# Mutating a nanobody against MoaC

Our target was the probable cyclic pyranopterin monophosphate synthase (MoaC) of Pyrobaculum aerophilum.

Target sequence: MIVDISKKPDVFRYARASANADVKKCNTAVAAKAATVASRYLPFLHPLPLSATAWCKDGKFYVEGIAHWQTGVEMDVLFGVLVGLLGSGAVKIENLRVEIKQKQTTPPIIENVNTSEAPITREGDLVASAYGRMKVVNLDIVKNPVEKGHPIYAAQTAAALNAKRLCELLGGPCPSVQHFKIEIITSDSVEVRTFIKARDITPAPEALFSAGVALLTIWDMIKKYEKDENGQYPYTYISELHLD

Starting nanobody, numbered sequentially rather than by an antibody scheme: EVQLVESGGGLVQPGGSLTLSCAASGFTFSSYWLAWYRQAPGKKRELVAGISSGGDTLYMDSVKGRFTISRDNAKNSVYLQMNSLRAEDTAVYYCAAEYGESYIDYWGQGTLVTVSS

This is the structural model for those sequences.
Amino acid sequence: MIVDISKKPDVFRYARASANADVKKCNTAVAAKAATVASRYLPFLHPLPLSATAWCKDGKFYVEGIAHWQTGVEMDVLFGVLVGLLGSGAVKIENLRVEIKQKQTTPPIIENVNTSEAPITREGDLVASAYGRMKVVNLDIVKNPVEKGHPIYAAQTAAALNAKRLCELLGGPCPSVQHFKIEIITSDSVEVRTFIKARDITPAPEALFSAGVALLTIWDMIKKYEKDENGQYPYTYISELHLD
Amino acid sequence: EVQLVESGGGLVQPGGSLTLSCAASGFTFSSYWLAWYRQAPGKKRELVAGISSGGDTLYMDSVKGRFTISRDNAKNSVYLQMNSLRAEDTAVYYCAAEYGESYIDYWGQGTLVTVSS
């Protein structure tokens, strides 16, 4: 279910997300674009008119976003970081998190930064597997139906659809997916493992993307329960996301 | 002016029962998600139970089978029936209301529940 927000007022919404990754060149253009279209990929996310900026500093990748709208922008900027890092050739991503989110009555300031692009090369094995782990406060909620639906079943579906859709965001040659498998388990955290076979080109970026999308779908579905009293996520983040 | 006013807190022995009430005003109560949170000394504020506008309930594992959340839209009130109380249930209990899925729009001031022998 996409939750009814028809009665919410527009206010300025700001968020900044980040992750650690070792990449040679940052694809900040892809990250900013991906954030603006995140609702096309995360199935329960409300569309909104986002302005986004991305940058790298000291081994971290950042996306920040602003909208004058009814809903927050934290899931959109998280998605922007994920796609931006995949567009930068990352094979290991750590601590994908919301650094801050805010709502306010006056416009926040986002500085323009130069954008950069990098083409993705698709050398590697035609079979790929990825692992992801997300820390959450409320593991019980992940195991049960919520207002939006069942988090695990929704994440499995979202991941399968998105395994075929990363090229819409990155461009370049696309793997023809021949097999996709996902496992999601709850231990002391939410853990995901994806497995993809493809024809002709490596699906390694798609293995990471589908794992990340599964975790972000769960996060989006449980986010009202994960926030602290100030509306922040001090304990909810994707701690690791990497190729096996 | 939006108000959420909790009542019904107090001192109770282990194994006892208590009913918390939260009276709401200043917003369209029937459209809101309602919840009870609690905060023990030195601990973070945590969700206890929630109830959707449609009446769907959610409970944390620590209270499942012992606590029952309910709402009365005619009285603009949300309730928490607490049974089989334990020392670890000692906390300040807060009523919370949220529309949509952003974050809590309104908080109450809290009511203290102390479970001790």
């Amino acid at each position: 279910m996409i939750v009814d927000i028809s009665k919410k007022p527009d206010v300025f919404r700001y968020a900044r997300a980040s992750a650690n990754a070792d990449v040679k060149k940052c694809n900040t253009a892809v990250a900013a674009k991906a954030a603006t279209v995140a609702s096309r990929y995360l199935p329960f996310l409300h569309p909104l008119p986002l302005s986004a900026t991305a940058w790298c500093k000291d081994g971290k990748f950042y996306v920040e976003g602003i909208a004058h709208w009814q809903t927050g922008v934290e899931m959109d900027v998280l998605f922007g970081v994920l796609v931006g890092l995949l567009g930068s050739g990352a094979v290991k991503i750590e601590n994908l998190r919301v650094e801050i989110k805010q709502k306010q009555t006056t416009p926040p300031i986002i500085e323009n930064v130069n954008t950069s692009e990098a083409p993705i090369t698709r050398e590697g094995d035609l079979v790929a597997s990825a692992y992801g782990r997300m820390k959450v406060v409320n593991l019980d909620i992940v195991k049960n139906p919520v207002e939006k639906g069942h988090p695990i079943y929704a994440a499995q579906t979202a991941a399968a659809l998105n395994a075929k859709r990363l090229c819409e965001l990155l461009g370049g040659p696309c793997p023809s997916v021949q097999h996709f498998k996902i496992e999601i388990i709850t231990s002391d955290s939410v853990e995901v493992r994806t497995f993809i076979k493809a024809r002709d080109i490596t699906p390694a970026p798609e293995a990471l993307f589908s794992a990340g999308v599964a975790l972000l779908t769960i996060w989006d579905m449980i986010k009202k329960y994960e926030k602290d009293e100030n509306g922040q996520y001090p304990y909810t983040y994707i701690s690791e996301l990497h190729l096996d | 002016e939006v108000q959420l006013v909790e009542s019904g807190g107090g001192l109770v022995q282990p194994g006892g029962s208590l009913t918390l009430s939260c009276a709401a005003s200043g917003f369209t109560f029937s459209s809101y998600w309602l919840a009870w949170y609690r905060q023990a000394p030195g601990k973070k504020r945590e969700l206890v139970a929630g109830i959707s506008s449609g009446g769907d309930t959610l409970y944390m594992d620590s209270v499942k089978g012992r606590f029952t959340i309910s709402r009365d839209n005619a009285k603009n009130s949300v309730y928490l029936q607490m049974n089989s109380l334990r020392a670890e249930d000692t906390a300040v209990y807060y009523c919370a209301a949220e529309y949509g899925e952003s974050y809590i729009d309104y908080w109450g001031q809290g009511t203290l529940v102390t479970v001790s022998s």

Every structure and every effect on binding that I describe was computed, not measured.

## L58I, D61K and E101D

We began with three binder mutations: L58I in CDR2, D61K in the framework and E101D in CDR3. The model could not place the starting nanobody reliably, so the original residues had no contacts to report.

The variant ranked just as poorly as the start, and its placement was uncertain too. The start remained our reference, meaning the best design so far, on which each new variant was built.

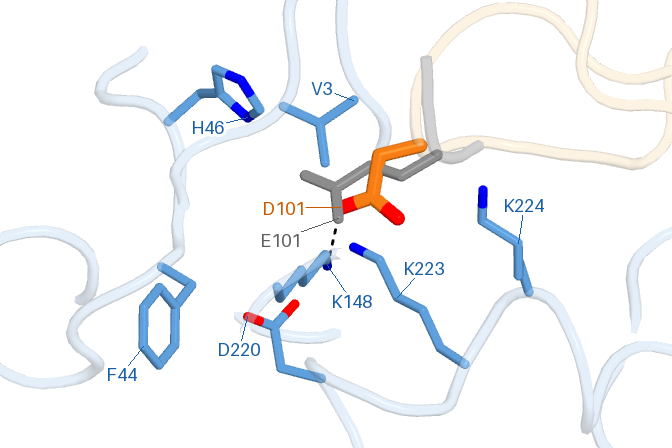
E101D near target V3, K148, D220 and K223, with the old side chain in gray, the new one in orange and target residues in blue. Each close-up shows one of several predicted models, with close polar atoms joined by dashes; the text goes by what most predictions agree on, which may be fewer bonds.

## E98D and E101D

Next, two CDR3 glutamates, neither with known contacts, became aspartates. Each kept its charge and lost one methylene group.

By the model, this variant was no more likely to bind. It gave us no dependable complex to interpret, and the reference stayed.

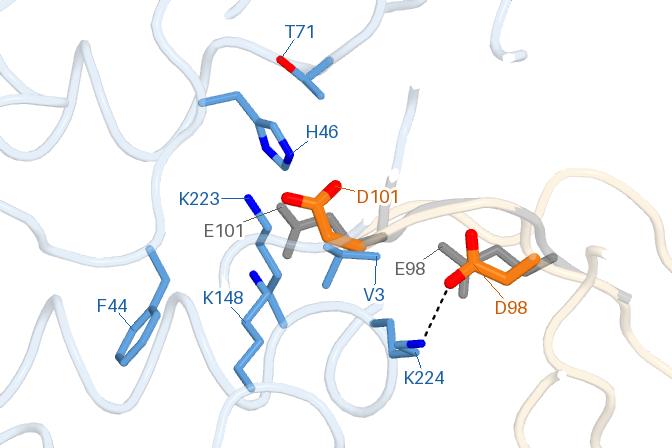
E98D and E101D, with target residues including H46, T71, K148 and K224.

## E101D

What about E101D alone, on that same unplaced starting nanobody?

Predicted binding was stronger, and this became the reference. We could now see binder D101 resting against target V3 and forming salt bridges with target K148 and K223, although the target's acidic D220 lay close by. The shorter side chain may have fitted more comfortably among those lysines. Apparently, the accompanying mutations in the earlier variants had masked its benefit.

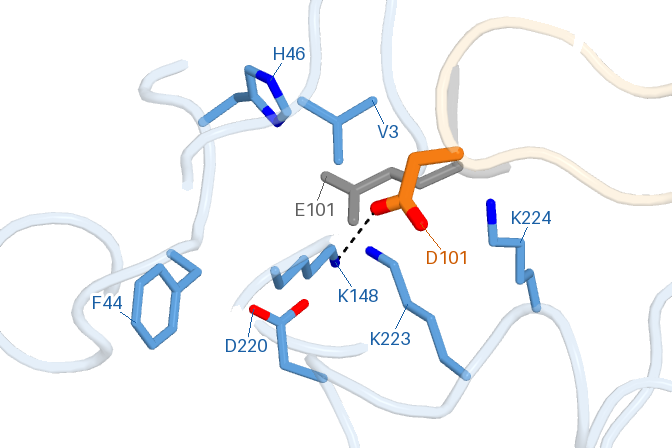
E101D among target V3, K148, D220 and K223.

## S102D

One step along CDR3, S102D added a negative charge where serine had only grazed target K8, K224 and K227.

Predicted affinity was about the same, so we kept serine. The aspartate made salt bridges to target K8, R13 and K101, and its backbone hydrogen-bonded to target K101 and K227. However, binder D101 lost its bridge to target K223, and binder Y103 came away from target K227. The gains and losses plausibly cancelled.

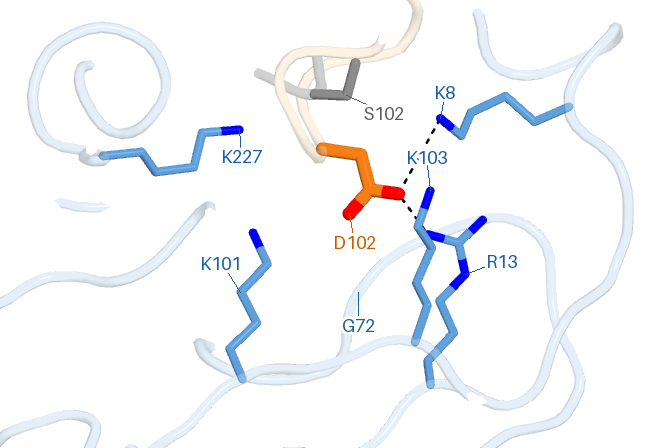
S102D with target K8, R13, K101 and K227.

## S52H

In CDR2, S52H put an imidazole ring in place of a serine that had made only glancing contact with target E147.

The mutation was computed to be roughly neutral and was not retained. Histidine lay against E147 and formed hydrogen bonds with it, including to its backbone, while binder Y103 gained a hydrogen bond to the backbone of target E229. Meanwhile, binder D101 escaped target D220 but lost its bridge to target K223. This looked like another even trade.

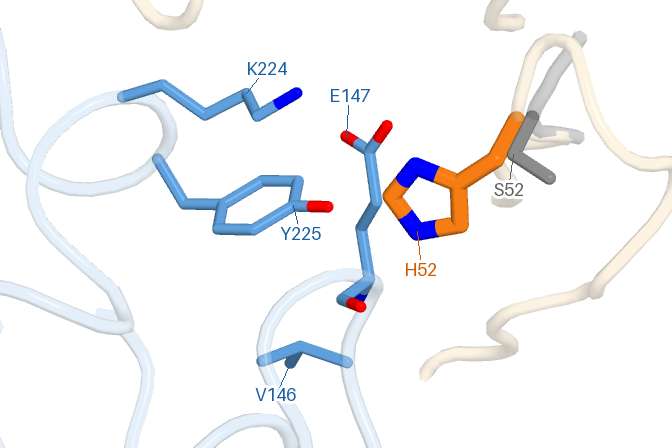
S52H beside target V146, E147, K224 and Y225.

## D101E, S102D and I104L

Here three CDR3 positions changed together. Binder D101 had engaged target V3, K148 and K223, binder S102 had brushed nearby lysines, and binder I104 had no lasting partner.

The variant ranked worse and was dropped. The model could no longer settle on how the nanobody sat, so I had no contacts to explain the loss and could not blame any single mutation.

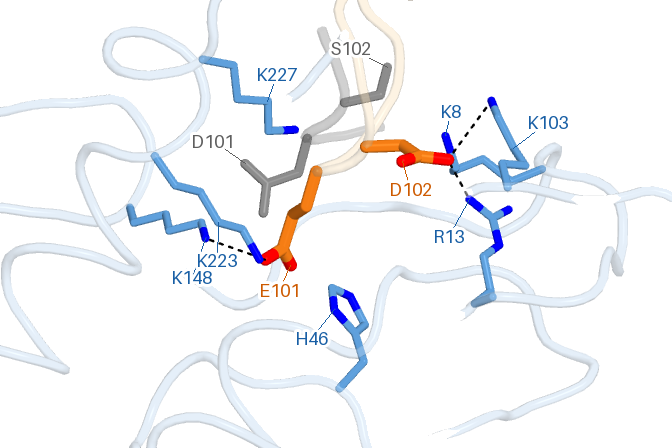
D101E and S102D with target K8, R13, K148 and K223.

## L58Y

L58Y exchanged a CDR2 leucine for a larger, aromatic residue. The leucine had nestled against target I141 and Y225.

Predicted binding was weaker, and leucine stayed. The binding geometry again became uncertain. Tyrosine may have been too bulky for that hydrophobic patch, though there was no reliable structure to check this against.

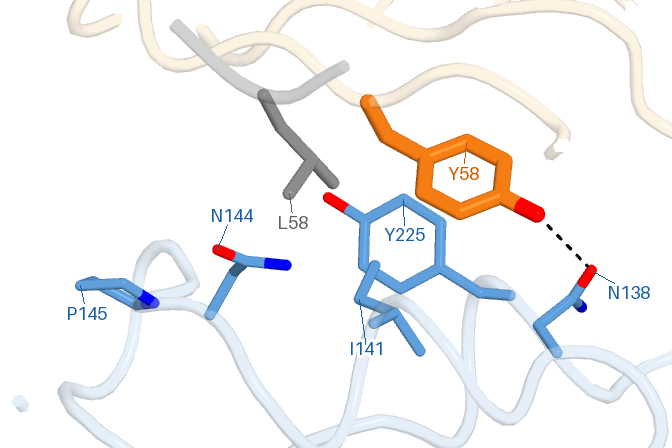
L58Y near target I141, N144 and Y225.

## S31D

Over in CDR1, S31D replaced a serine that had hydrogen-bonded to target K7.

This mutation was computed to be favorable, and it joined E101D in the reference. The hydrogen bond became a salt bridge with the same lysine, suggesting that a full negative charge suited K7 better than a neutral hydroxyl did in this setting.

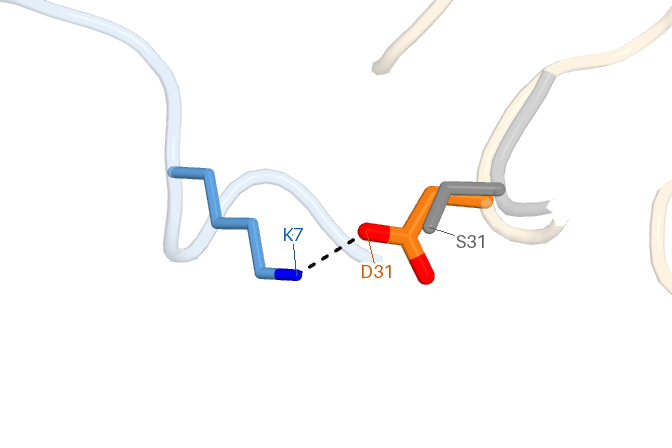
S31D next to target K7.

## D101E

D101E then restored the original glutamate. The aspartate had been touching target V3 and pairing with target K148 and K223, close to D220.

Predicted affinity was lower, so the reference kept aspartate. Yet glutamate preserved those interactions and added hydrogen bonds to target H46 and, through its backbone, target K227. Elsewhere, binder K44 reached target Y235, and the backbone of binder S102 bonded to target K227. The contacts did not explain this result: a busier interface was not necessarily a better one.

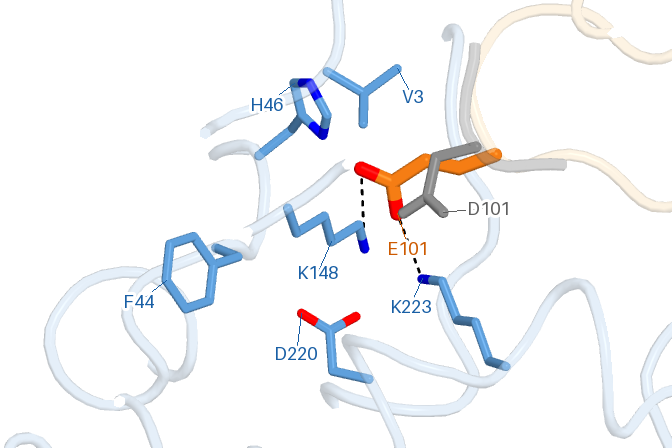
D101E with target V3, H46, K148 and K223.

## W33D, G50Y, L58V, D101E and S102D

This variant altered all three CDRs. In CDR1, W33 had leaned on target K224 and Y225. In CDR2, G50 had lacked a consistent contact, while L58 had met target I141 and Y225. In CDR3, D101 had bridged target K148 and K223, and S102 had skimmed target K8, K224 and K227.

The variant ranked far better, and all five mutations entered the reference.

The nanobody shifted on the target. Its D33 formed a salt bridge with target K224, despite lying near target E147. Binder Y50 took up the packing against K224 and Y225 that tryptophan had provided, and binder V58 kept leucine's partners. In CDR3, E101 bridged target K148 and K223, while D102 bridged target K8 and R13.

The framework's contacts changed too: binder R45 met target E229, binder K64 traded a hydrogen bond with target N144 for a salt bridge with target D140, and binder M60 left target I141. In the loops, binder E98 lost its bridge to target K224, and binder D56 came near the like-charged target E147.

My reading was that relocating the aromatic ring preserved the packing while freeing position 33 to pair with a lysine. But no mutation could take the credit alone. Notice that D101E by itself had been computed to be unfavorable, and S102D neutral.

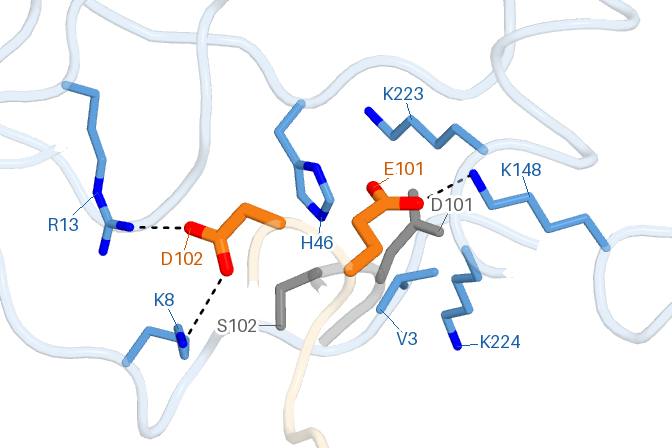
D101E and S102D amid target V3, K8, R13, K148 and K223.

## D56N

D56N removed the charge from the CDR2 aspartate that now sat near target E147, while keeping its size.

Predicted binding hardly changed, and the reference stood. Asparagine settled against target V146 and E147 and hydrogen-bonded to the latter's backbone. Binder S52 also bonded to E147, and binder M60 touched target N138 and I141. Perhaps the repulsion had cost little to begin with.

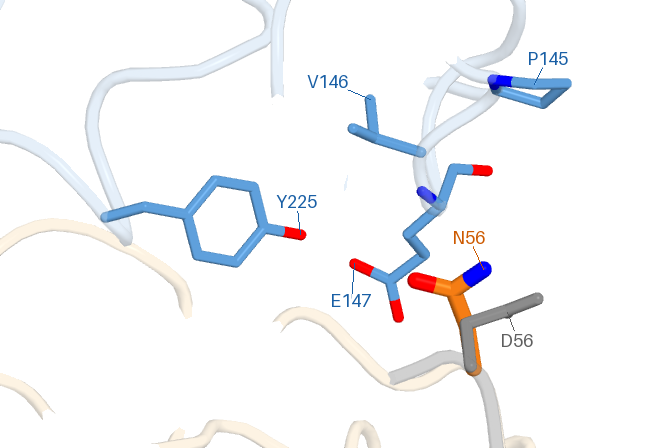
D56N beside target P145, V146 and E147.

## D31S, T57I and D61Q

Before these mutations, binder D31 had paired with target K7, and T57 in CDR2 had no regular partner. Framework D61 had lain against target D140 and hydrogen-bonded to its backbone, despite their like charges.

By the model, the variant was slightly less likely to bind, and it was set aside. Binder S31 made a hydrogen bond in place of the salt bridge, I57 found no steady contact, and Q61 touched target D140 without the backbone bond. Those polar losses may have just outweighed a new hydrogen bond between binder Y99 and target S6.

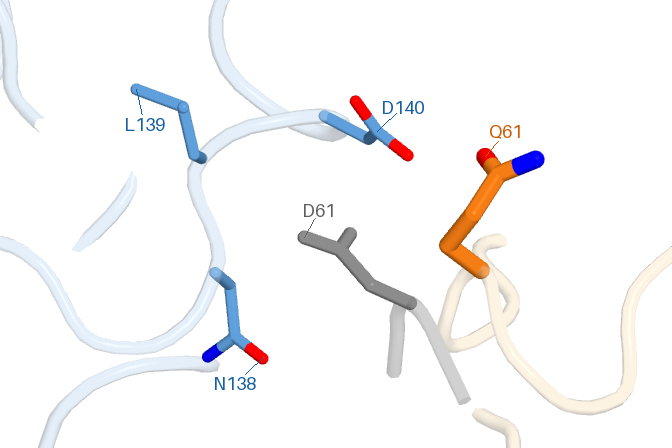
D61Q with target N138, L139 and D140.

## D56H

D56H brought us back to the binder aspartate near target E147, this time with a ring.

The variant ranked about level with the reference and was not adopted. Histidine contacted target V146 and E147, binder S52 hydrogen-bonded to E147, and binder D31 added packing against target K7. Binder K64, however, lost its bridge to target D140. Again, extra contact around position 56 seemed to offer little net benefit.

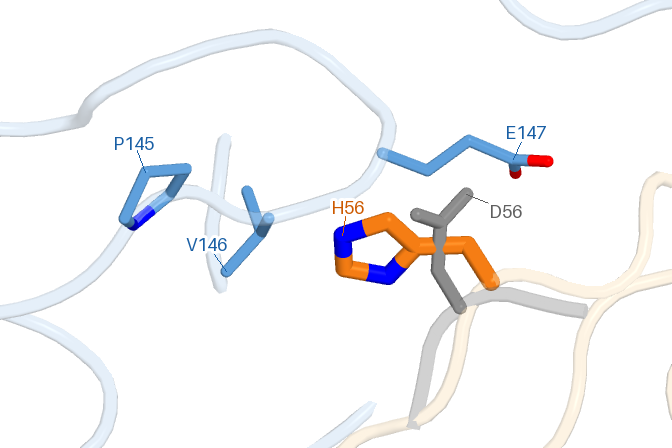
D56H near target P145, V146 and E147.

## D31S, D56Y and D61K

Here three binder aspartates were replaced: D31, which had bridged target K7; D56, near target E147; and D61, bonded to the backbone of target D140.

Predicted affinity was essentially unchanged, leaving the reference in place. Binder Y56 lay against target V146 and E147, and binder S52 again bonded to E147. Binder S31 hydrogen-bonded to target K7, binder K61 only skimmed target N138 and D140, and binder Y99 lost its backbone bond to target K8. Tyrosine's packing might have offset the losses, or all these effects might have been small.

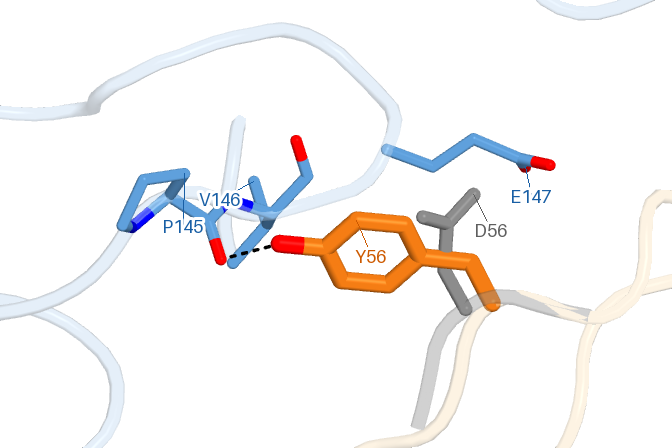
D56Y alongside target P145, V146 and E147.

## S31D, W33D, G50Y, L58V and S102D together

The best design overall carried these five mutations, with position 101 back at its original glutamate. It ranked far better than the start and had a confidently predicted interface.

Final sequence: EVQLVESGGGLVQPGGSLTLSCAASGFTFSDYDLAWYRQAPGKKRELVAYISSGGDTVYMDSVKGRFTISRDNAKNSVYLQMNSLRAEDTAVYYCAAEYGEDYIDYWGQGTLVTVSS

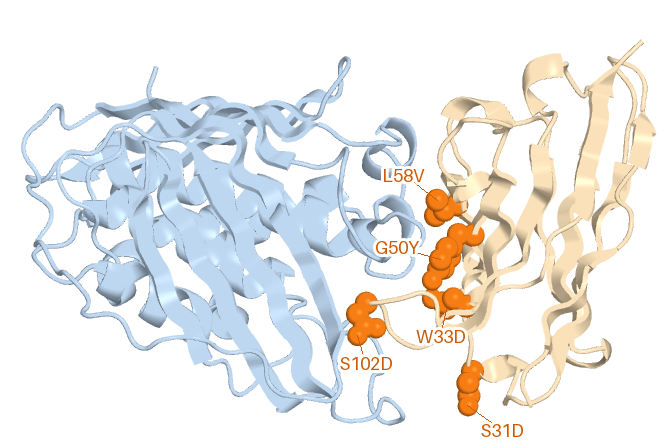
The whole final complex, with the target in pale blue, the binder in pale orange and side chains that differ from the start as orange spheres.

So what did this target want from a binder? Above all, the predictions favored acidic side chains facing its lysines and arginine. In CDR1, D31 met target K7 and D33 met target K224. In CDR3, E98 met target K227, E101 met target K148 and K223, D102 met target K8 and R13, and D105 also met K8.

The favored design combined those charges with packing. Binder L47, Y50 and V58 gathered around target Y225. Binder Y99 lay along target D4, I5, K7 and K8, and binder Y103 hydrogen-bonded to the target's K101 to K103 strand. From the framework, R45 and W107 rested on target E229, while D61 and K64 engaged target D140.

Binder position 56 tolerated acidic, amide and ring side chains. Position 101 was acidic throughout, with aspartate favored in single mutations but glutamate present in the best combination. The predictions argued for a modest aliphatic residue at 58 and against tyrosine there. They also cautioned against adding contacts for their own sake, or judging a mutation apart from its neighbors.